Side-chain substitutions in an antibody Fv against a DUF7768 domain protein

A binder to this site on the DUF7768 domain-containing protein from Eubacteriales faces a chemically mixed surface. Helices, strands and loops bring nonpolar side chains close to small polar residues and to charges of both signs, and any polar group that is covered gives up some of its contact with water.

Target sequence: MEKAFAYICTAADTAPRLLKRYCRKVYELGYVPICPKLNDGQYLALDNADEKRDFHNIARQKLGRCRMLVVCGKEISNSMSAEIGLAEKRNIICTTLDGLARIKEAGEDNAI

Starting Fv: VH: QITLKESGPTLVKPTQTLTLTCTFSGFSFDENILGLSWIRQPPGKALEWLASINLLDQQKYNPSLKSRLTVTKDTSKNQVVLTMTNMDPVDTATYYCARLGAGDFTYWGQGTLVTVSS VL: DIQMTQSPSSLSTSVGDRVTITCRASQDISSKLAWYQQKPGKAPKLLIYDATSLASGVASRFSGSGSGTDFTFTISSLQPEDVATYFCQQTDSQSWTFGQGTKLEIK

Backbone model:
């Protein structure tokens, strides 16, 4: 059974350790975590203007293939707001980590 | 149907505090992570963004007006409340509540005209 | 603050004509621009977001183009119901700011 892709929406300066924790939580909830900062951020030079632009375009591409976007962290930055707004216009489910856990629990309760 | 409706006084005297309430239906606060905003339009003039509040309780304010503005939410009543202190006749405008998208505003209330005069 | 300057301030043209309205941002905002229609006594209606994307339910005669600092809004064939004021808005950064508007009338 294929698991849904869940896009990890975080502030640009989120530390890799915290990104891995978010991905782990999303994985434990039964989703495939999509986190461009931990993937494409490893091979793209984000201090290069062209590659930074490519990184954001790739991230938007990957978001478009996700079933849901998961907001992670204590604040919503301008870049996160742009991603959330785009996802909402494309009818991608937008939620938080706590919201994702509630969706999982609701599915398990309905399995009867 | 998503709806937004502004309510509050239509006439305010100079120096008084304006309090406006936006009541929404057709979605919950949990379904609107980016939250709601207040935007005003003086008669015949451009729109001016005032304040926003999101699901995480982050408040954001227009810097030119920040000292006069407070935005709060009451999730149990599906309401967002704007308070603007020290009203002046130049603050006469139609005040809108709007749902924030990707920096744009996808759903708007009908607006309420607030006149500030003696 | 990013200042948005619209041109022209008013426009009078005929049904069926092509209408073009421009908007300039005081700094590069990439594609982060929205266009609104506002009829008298009504709230604004979002027409175009992200410079070129048509909002849901908006007629295909409306379009947007541009990036960086110079943006164009076009009505390919003006209809009577398009009489309104049109605004641009930058969606790049807070404080979100709007153009002064272009009042569109029919001759």
């Amino acid at each position: 059974m294929e698991k849904a892709f869940a896009y990890i929406c975080t502030a640009a300066d989120t530390a890799p350790r915290l990104l891995k924790r978010y991905c782990r939580k999303v994985y434990e909830l039964g989703y495939v975590p999509i986190c461009p900062k931990l993937n494409d951020g490893q091979y793209l030079a984000l201090d290069n203007a062209d590659e930074k632009r490519d990184f954001h375009n790739i991230a938007r591409q990957k978001l478009g293939r996700c079933r849901m976007l998961v907001v992670c962290g204590k604040e919503i930055s301008n870049s996160m707001s742009a991603e959330i707004g785009l996802a909402e216009k494309r009818n991608i489910i937008c939620t938080t980590l706590d919201g994702l856990a509630r969706i999982k629990e609701a599915g398990e309760d309905n399995a009867i | 149907q998503i709806t937004l409706k502004e309510s509050g006084p239509t006439l305010v005297k100079p120096t008084q505090t304006l309090t406006l309430t936006c009541t929404f239906s057709g979605f919950s606060f949990d379904e609107n992570i980016l939250g709601l905003s207040w935007i005003r339009q003086p008669p015949g003039k451009a729109l001016e963004w005032l304040a926003s509040i999101n699901l995480l309780d982050q408040q954001k304010y227009n810097p030119s007006l920040k000292s006069r503005l407070t935005v709060t939410k009451d999730t149990s009543k599906n309401q967002v409340v704007l308070t603007m202190t020290n009203m002046d006749p130049v603050d006469t405008a139609t005040y809108y509540c709007a749902r924030l998208g990707a920096g744009d505003f996808t759903y708007w209330g009908q607006g309420t005209l607030v006149t500030v005069s003696s | 603050d990013i200042q948005m300057t619209q041109s022209p301030s008013s426009l009078s043209t005929s049904v069926g004509d092509r209408v073009t309205i421009t908007c300039r941002a005081s700094q590069d905002i990439s594609s982060k621009l929205a266009w609104y229609q506002q009829k008298p006594g009504k709230a604004p209606k979002l027409l175009i977001y992200d410079a070129t994307s048509l909002a849901s339910g908006v007629a295909s005669r409306f379009s947007g183009s541009g990036s960086g600092t110079d943006f164009t809004f076009t009505i390919s064939s003006l209809q009577p119901e398009d009489v309104a004021t049109y605004f641009c808005q930058q969606t790049d950064s807070q404080s979100w700011t709007f153009g002064q508007g272009t009042k569109l009338e029919i001759k």

All structures and effects on binding are a prediction model's presumably reasonable guesses, and none is measured. Binder residues are marked HC (heavy chain) or LC (light chain), and unmarked residues belong to the target. Numbering is sequential along each chain and follows no antibody scheme. Each candidate is made from the incumbent, the best design so far, and compared with it.

The first candidate carries LC Q94S, which replaces a CDR-L3 glutamine that hydrogen-bonds to target N78. Predicted binding is about the same, and the starting design remains the incumbent. The shorter serine makes no lasting contact, which suggests that this bond adds little on its own.

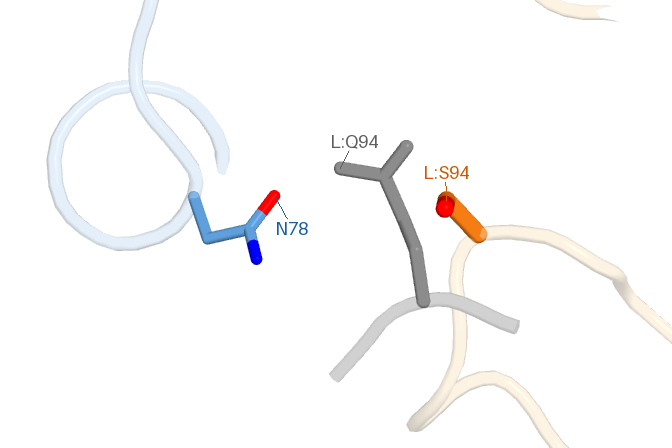
LC Q94S beside target N78, with the old side chain gray, the new one orange and the target blue. Here and below, any dashes link polar atoms that lie close in one sampled model; the text counts only contacts that most of the models share.

LC Y49F removes the hydroxyl from a framework tyrosine lying against target K89. The substitution is predicted to be harmless but brings no gain and is not kept. Phenylalanine still meets K89, so the ring probably supplies the contact.

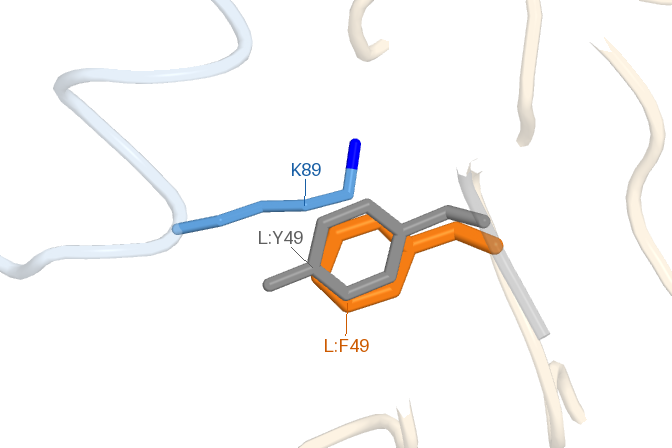
LC Y49F with target K89.

In CDR-H3, HC G101Y puts an aromatic ring where glycine only grazes target S81 and G85. This candidate comes out ahead in the prediction and becomes the incumbent. The tyrosine rests on E88, while neighboring HC A102 gains a backbone hydrogen bond to E88 and contacts with E88 and K89. This closer fit to the helix apparently outweighs losing the HC I33 contact with V71 and the HC D104 salt bridge to K89.

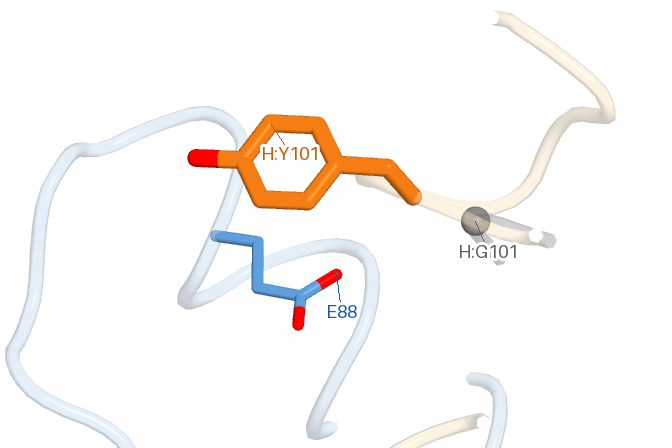
HC G101Y with target E88.

HC Y101R exchanges that tyrosine on target E88 for arginine. Predicted binding is far weaker, and the tyrosine stays. The Fv can no longer be placed reliably on the target. Although arginine could in principle pair with glutamate, opposite charge alone seems insufficient to replace the ring.

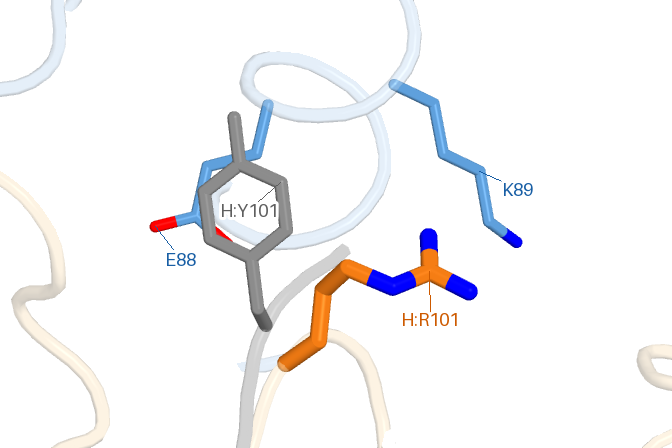
HC Y101R laid onto the earlier design's pose, with target E88 and K89.

HC Q58K alters a CDR-H2 glutamine that touches target E75 and hydrogen-bonds to the backbone of I76. The candidate is expected to be a much weaker binder and is dropped. No dependable binding geometry emerges, perhaps because lysine cannot reproduce the hydrogen bonding of the neutral amide.

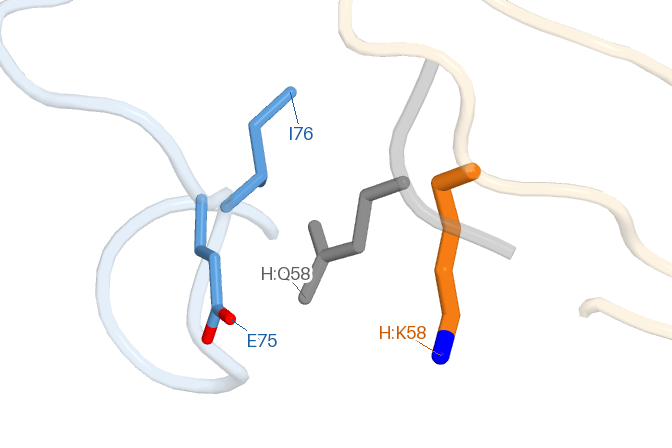
HC Q58K with target E75 and I76.

HC A102Y enlarges an alanine that contacts target E88 and K89 and bonds to E88 through its own backbone. The substitution is computed to be strongly unfavorable and is rejected. Tyrosine retains those contacts and adds a backbone hydrogen bond to K89, so the contacts do not explain the result. Crowding against the helix is one possibility.

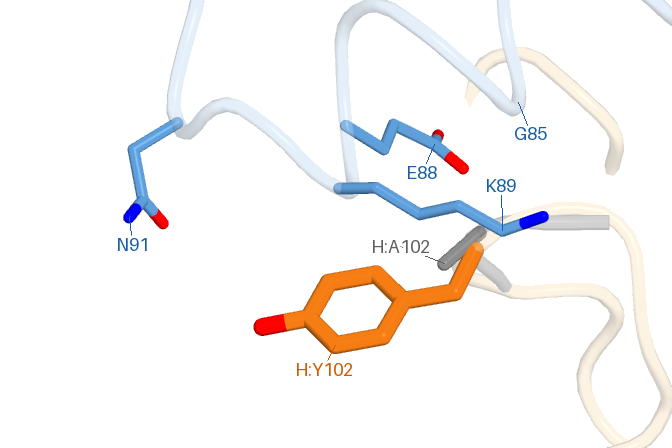
HC A102Y with target G85, E88, K89 and N91.

The next candidate combines HC I33M, HC L34V, HC Y101D and LC T52D. In the incumbent, HC I33 touches target I84 and C94, HC L34 touches S81 and I84, HC Y101 meets E88, and LC T52 has no consistent partner. The combination falls far behind in the prediction and is discarded. Its placement is uncertain. Disturbed nonpolar packing and an acid near E88 are plausible causes, but no single substitution can be blamed.

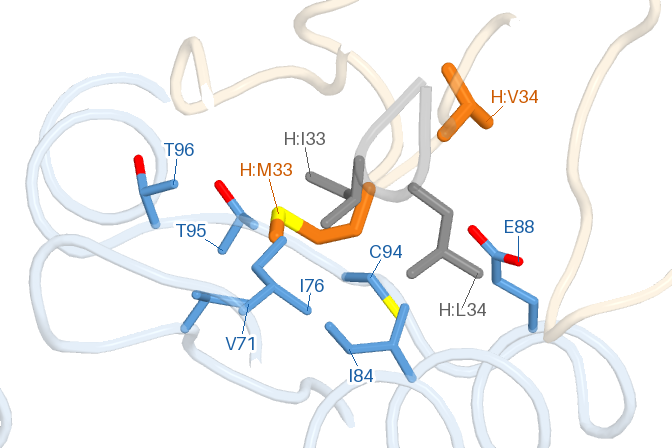
HC I33M and HC L34V laid onto the earlier design's pose, with target residues including V71, I84 and C94.

HC G103T adds a branched side chain at a glycine that only brushes target G85 and E88. It is predicted to be very harmful, so glycine is retained. Threonine makes only glancing contact with S81, A82 and G85. Elsewhere, HC I33 trades I84 for V71, HC A102 shifts its packing from E88 to G85, and HC Y101 gains a hydrogen bond to the E88 backbone. The loop may need glycine's small size or flexibility to seat well.

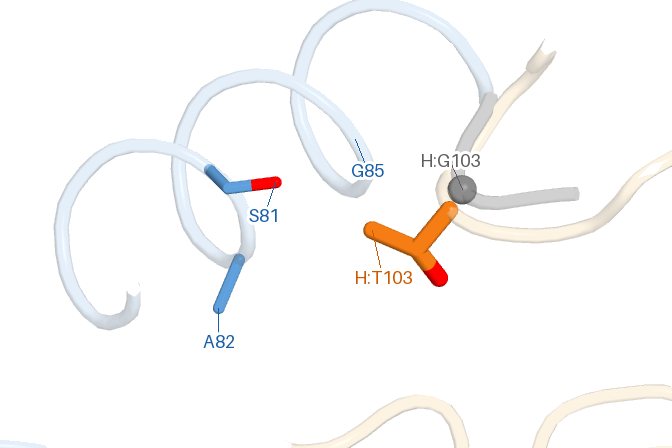
HC G103T with target S81, A82 and G85.

HC Q58Y places a ring at the glutamine that meets target E75 and the I76 backbone. Predicted binding is much weaker, and the incumbent stands. Tyrosine still touches E75, but the hydrogen bond is gone, as is the packing of HC L56 against E75 and of HC A102 against E88. Together with the lysine result, this points to a specific role for the amide.

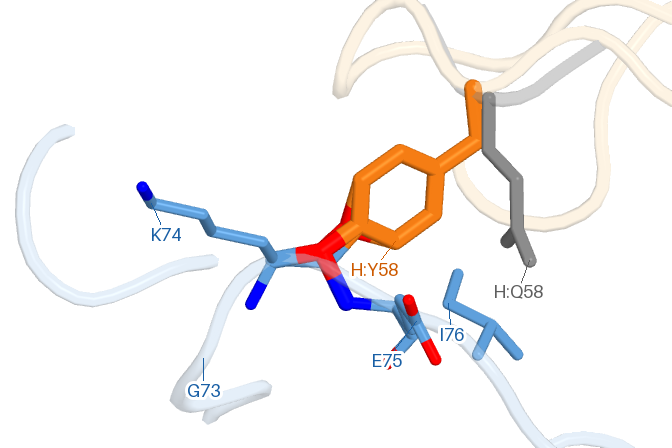
HC Q58Y with target G73, K74, E75 and I76.

LC D50E lengthens a CDR-L2 acid that forms a salt bridge with target K89. The candidate comes out about level in the prediction and is not adopted. Glutamate holds no persistent contact, so this bridge appears dispensable.

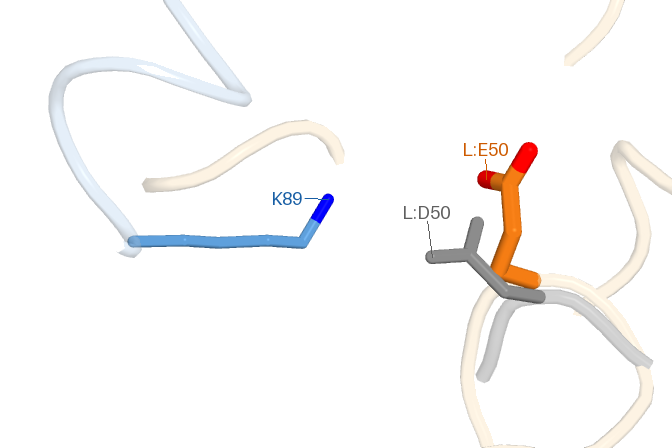
LC D50E with target K89.

HC I33E introduces a charge at the CDR-H1 isoleucine lying against target I84 and C94. The substitution is computed to be highly unfavorable and is set aside. The model finds no convincing bound arrangement, probably because a carboxylate is costly to strip of water against nonpolar residues.

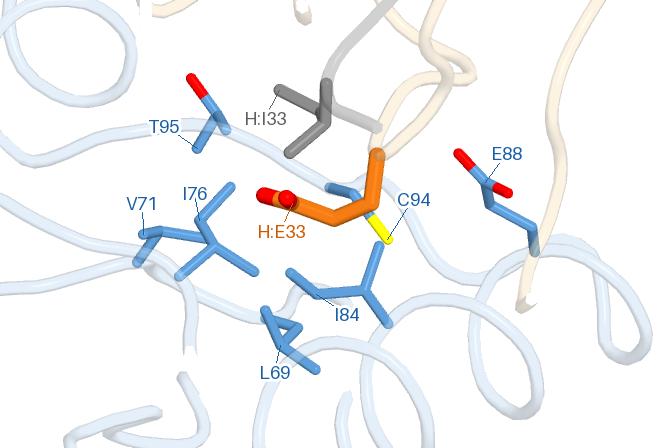
HC I33E laid onto the earlier design's pose, with target residues including V71, I84, C94 and T95.

HC E31D shortens a CDR-H1 acid that has no stable contact with the target. Predicted binding is essentially unchanged, and glutamate stays. Aspartate likewise finds no partner, as would be expected outside the interface.

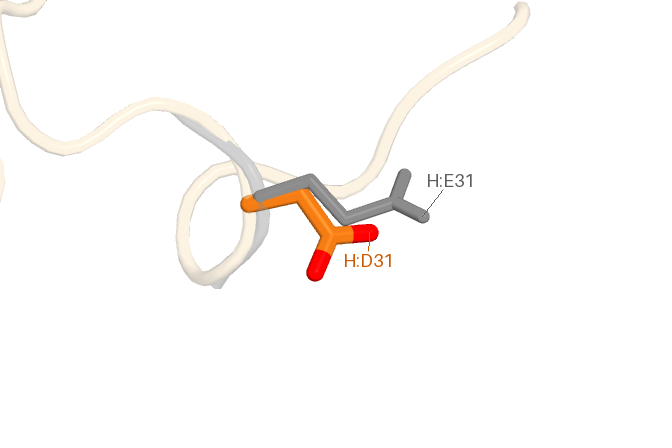
HC E31D, with no target residue close enough to be drawn.

HC A102G removes the methyl group from the alanine that sits against target E88 and K89 and makes a backbone hydrogen bond to E88. The substitution is predicted to be helpful, and this candidate becomes the incumbent. Glycine gives up the packing but bonds through its backbone to both E88 and K89, while HC D104 replaces LC D50 as the salt-bridge partner of K89. Given the tyrosine result, a close backbone approach seems to matter more here than side-chain surface.

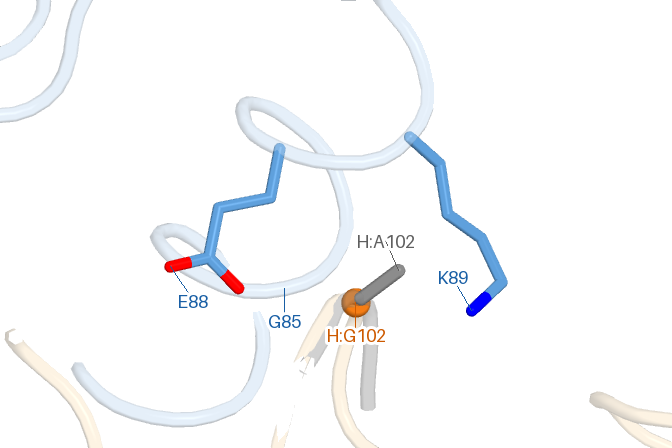
HC A102G with target G85, E88 and K89.

Another candidate joins HC D30E, HC L55V, LC A55E and LC D92S. Beforehand, HC D30 forms a salt bridge with target R102, HC L55 and LC D92 only skim T96 and N78, respectively, and LC A55 has no regular contact. The candidate is expected to be a stronger binder and takes over as incumbent. HC E30 keeps the R102 bridge, HC V55 settles against T96, LC E55 pairs with K89, and LC S92 still only skims N78. LC Q94 gains a hydrogen bond to the S77 backbone, while K89 loses its bonds to HC G102 and HC D104. The firmer T96 contact and the new charge pair may both contribute, but their effects cannot be separated.

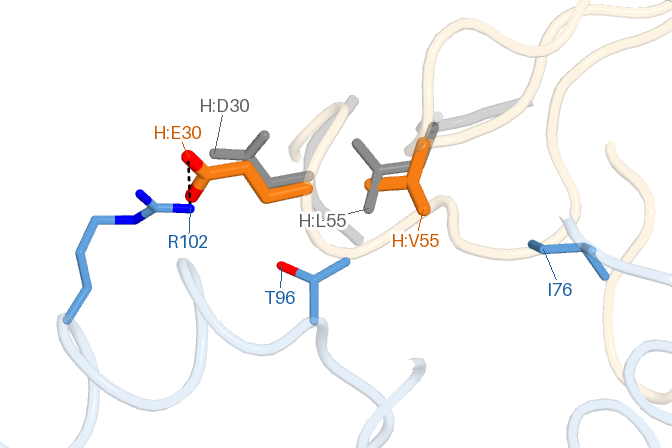
HC D30E and HC L55V with target I76, T96 and R102.

HC L34W, HC L56W, HC Y101R and HC G102D are then applied together. In the incumbent, HC L34 touches target S81 and I84, HC L56 touches E75 and I76, and E88 meets both HC Y101 and the HC G102 backbone. This candidate comes out far behind in the prediction and is not kept. The Fv shifts, with HC W34 also reaching I76 and HC W56 spreading over V71, G73, K74, I76 and T96. HC R101 touches E88, HC D102 bonds to S81, and HC E30 gains contacts. However, HC N54 loses I76, and HC Q58 loses both E75 and its bond to the I76 backbone. Added bulk may displace the Fv from these interactions, although no substitution is isolated.

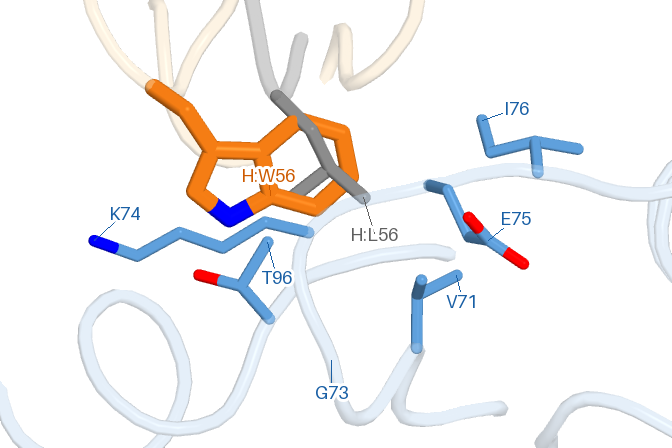
HC L56W with target V71, G73, K74, E75, I76 and T96.

The best design overall carries HC D30E, HC L55V, HC G101Y, HC A102G, LC A55E and LC D92S. Its predicted binding is far stronger than that of the starting Fv, and its interface is modelled with confidence.

Final sequence: VH: QITLKESGPTLVKPTQTLTLTCTFSGFSFEENILGLSWIRQPPGKALEWLASINVLDQQKYNPSLKSRLTVTKDTSKNQVVLTMTNMDPVDTATYYCARLYGGDFTYWGQGTLVTVSS VL: DIQMTQSPSSLSTSVGDRVTITCRASQDISSKLAWYQQKPGKAPKLLIYDATSLESGVASRFSGSGSGTDFTFTISSLQPEDVATYFCQQTSSQSWTFGQGTKLEIK

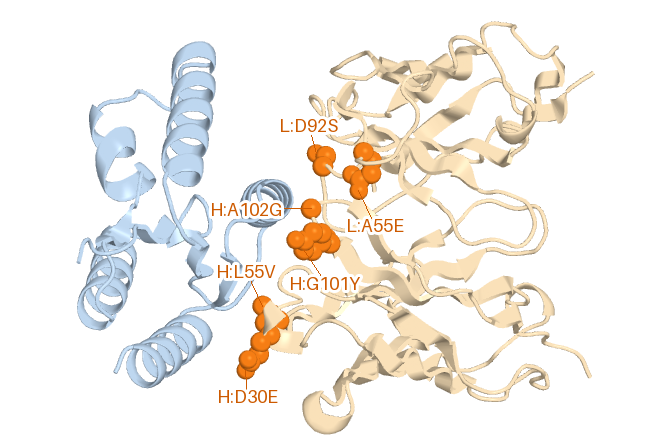
The whole final complex, with the target pale blue, the binder pale orange and side chains that differ from the start as orange spheres.

Against this target, the predictions favor aliphatic side chains at HC I33 and HC L34 over the patch around target I84 and C94, and the HC Q58 amide at the I76 backbone. Along the helix bearing E88 and K89, they favor a tyrosine at HC 101 followed by glycines at HC 102 and HC 103. The best design also places HC N54, HC V55 and HC L56 over the I76 and T96 region, and acids at HC 30 and LC 55 opposite R102 and K89, though none of these is tested alone. The modest substitutions at HC E31, LC Y49, LC D50 and LC Q94 are predicted to be harmless. The predictions disfavor an acid at HC 33, lysine or tyrosine at HC 58, arginine at HC 101 and added bulk at HC 102 or HC 103, even where a larger side chain brings new contacts.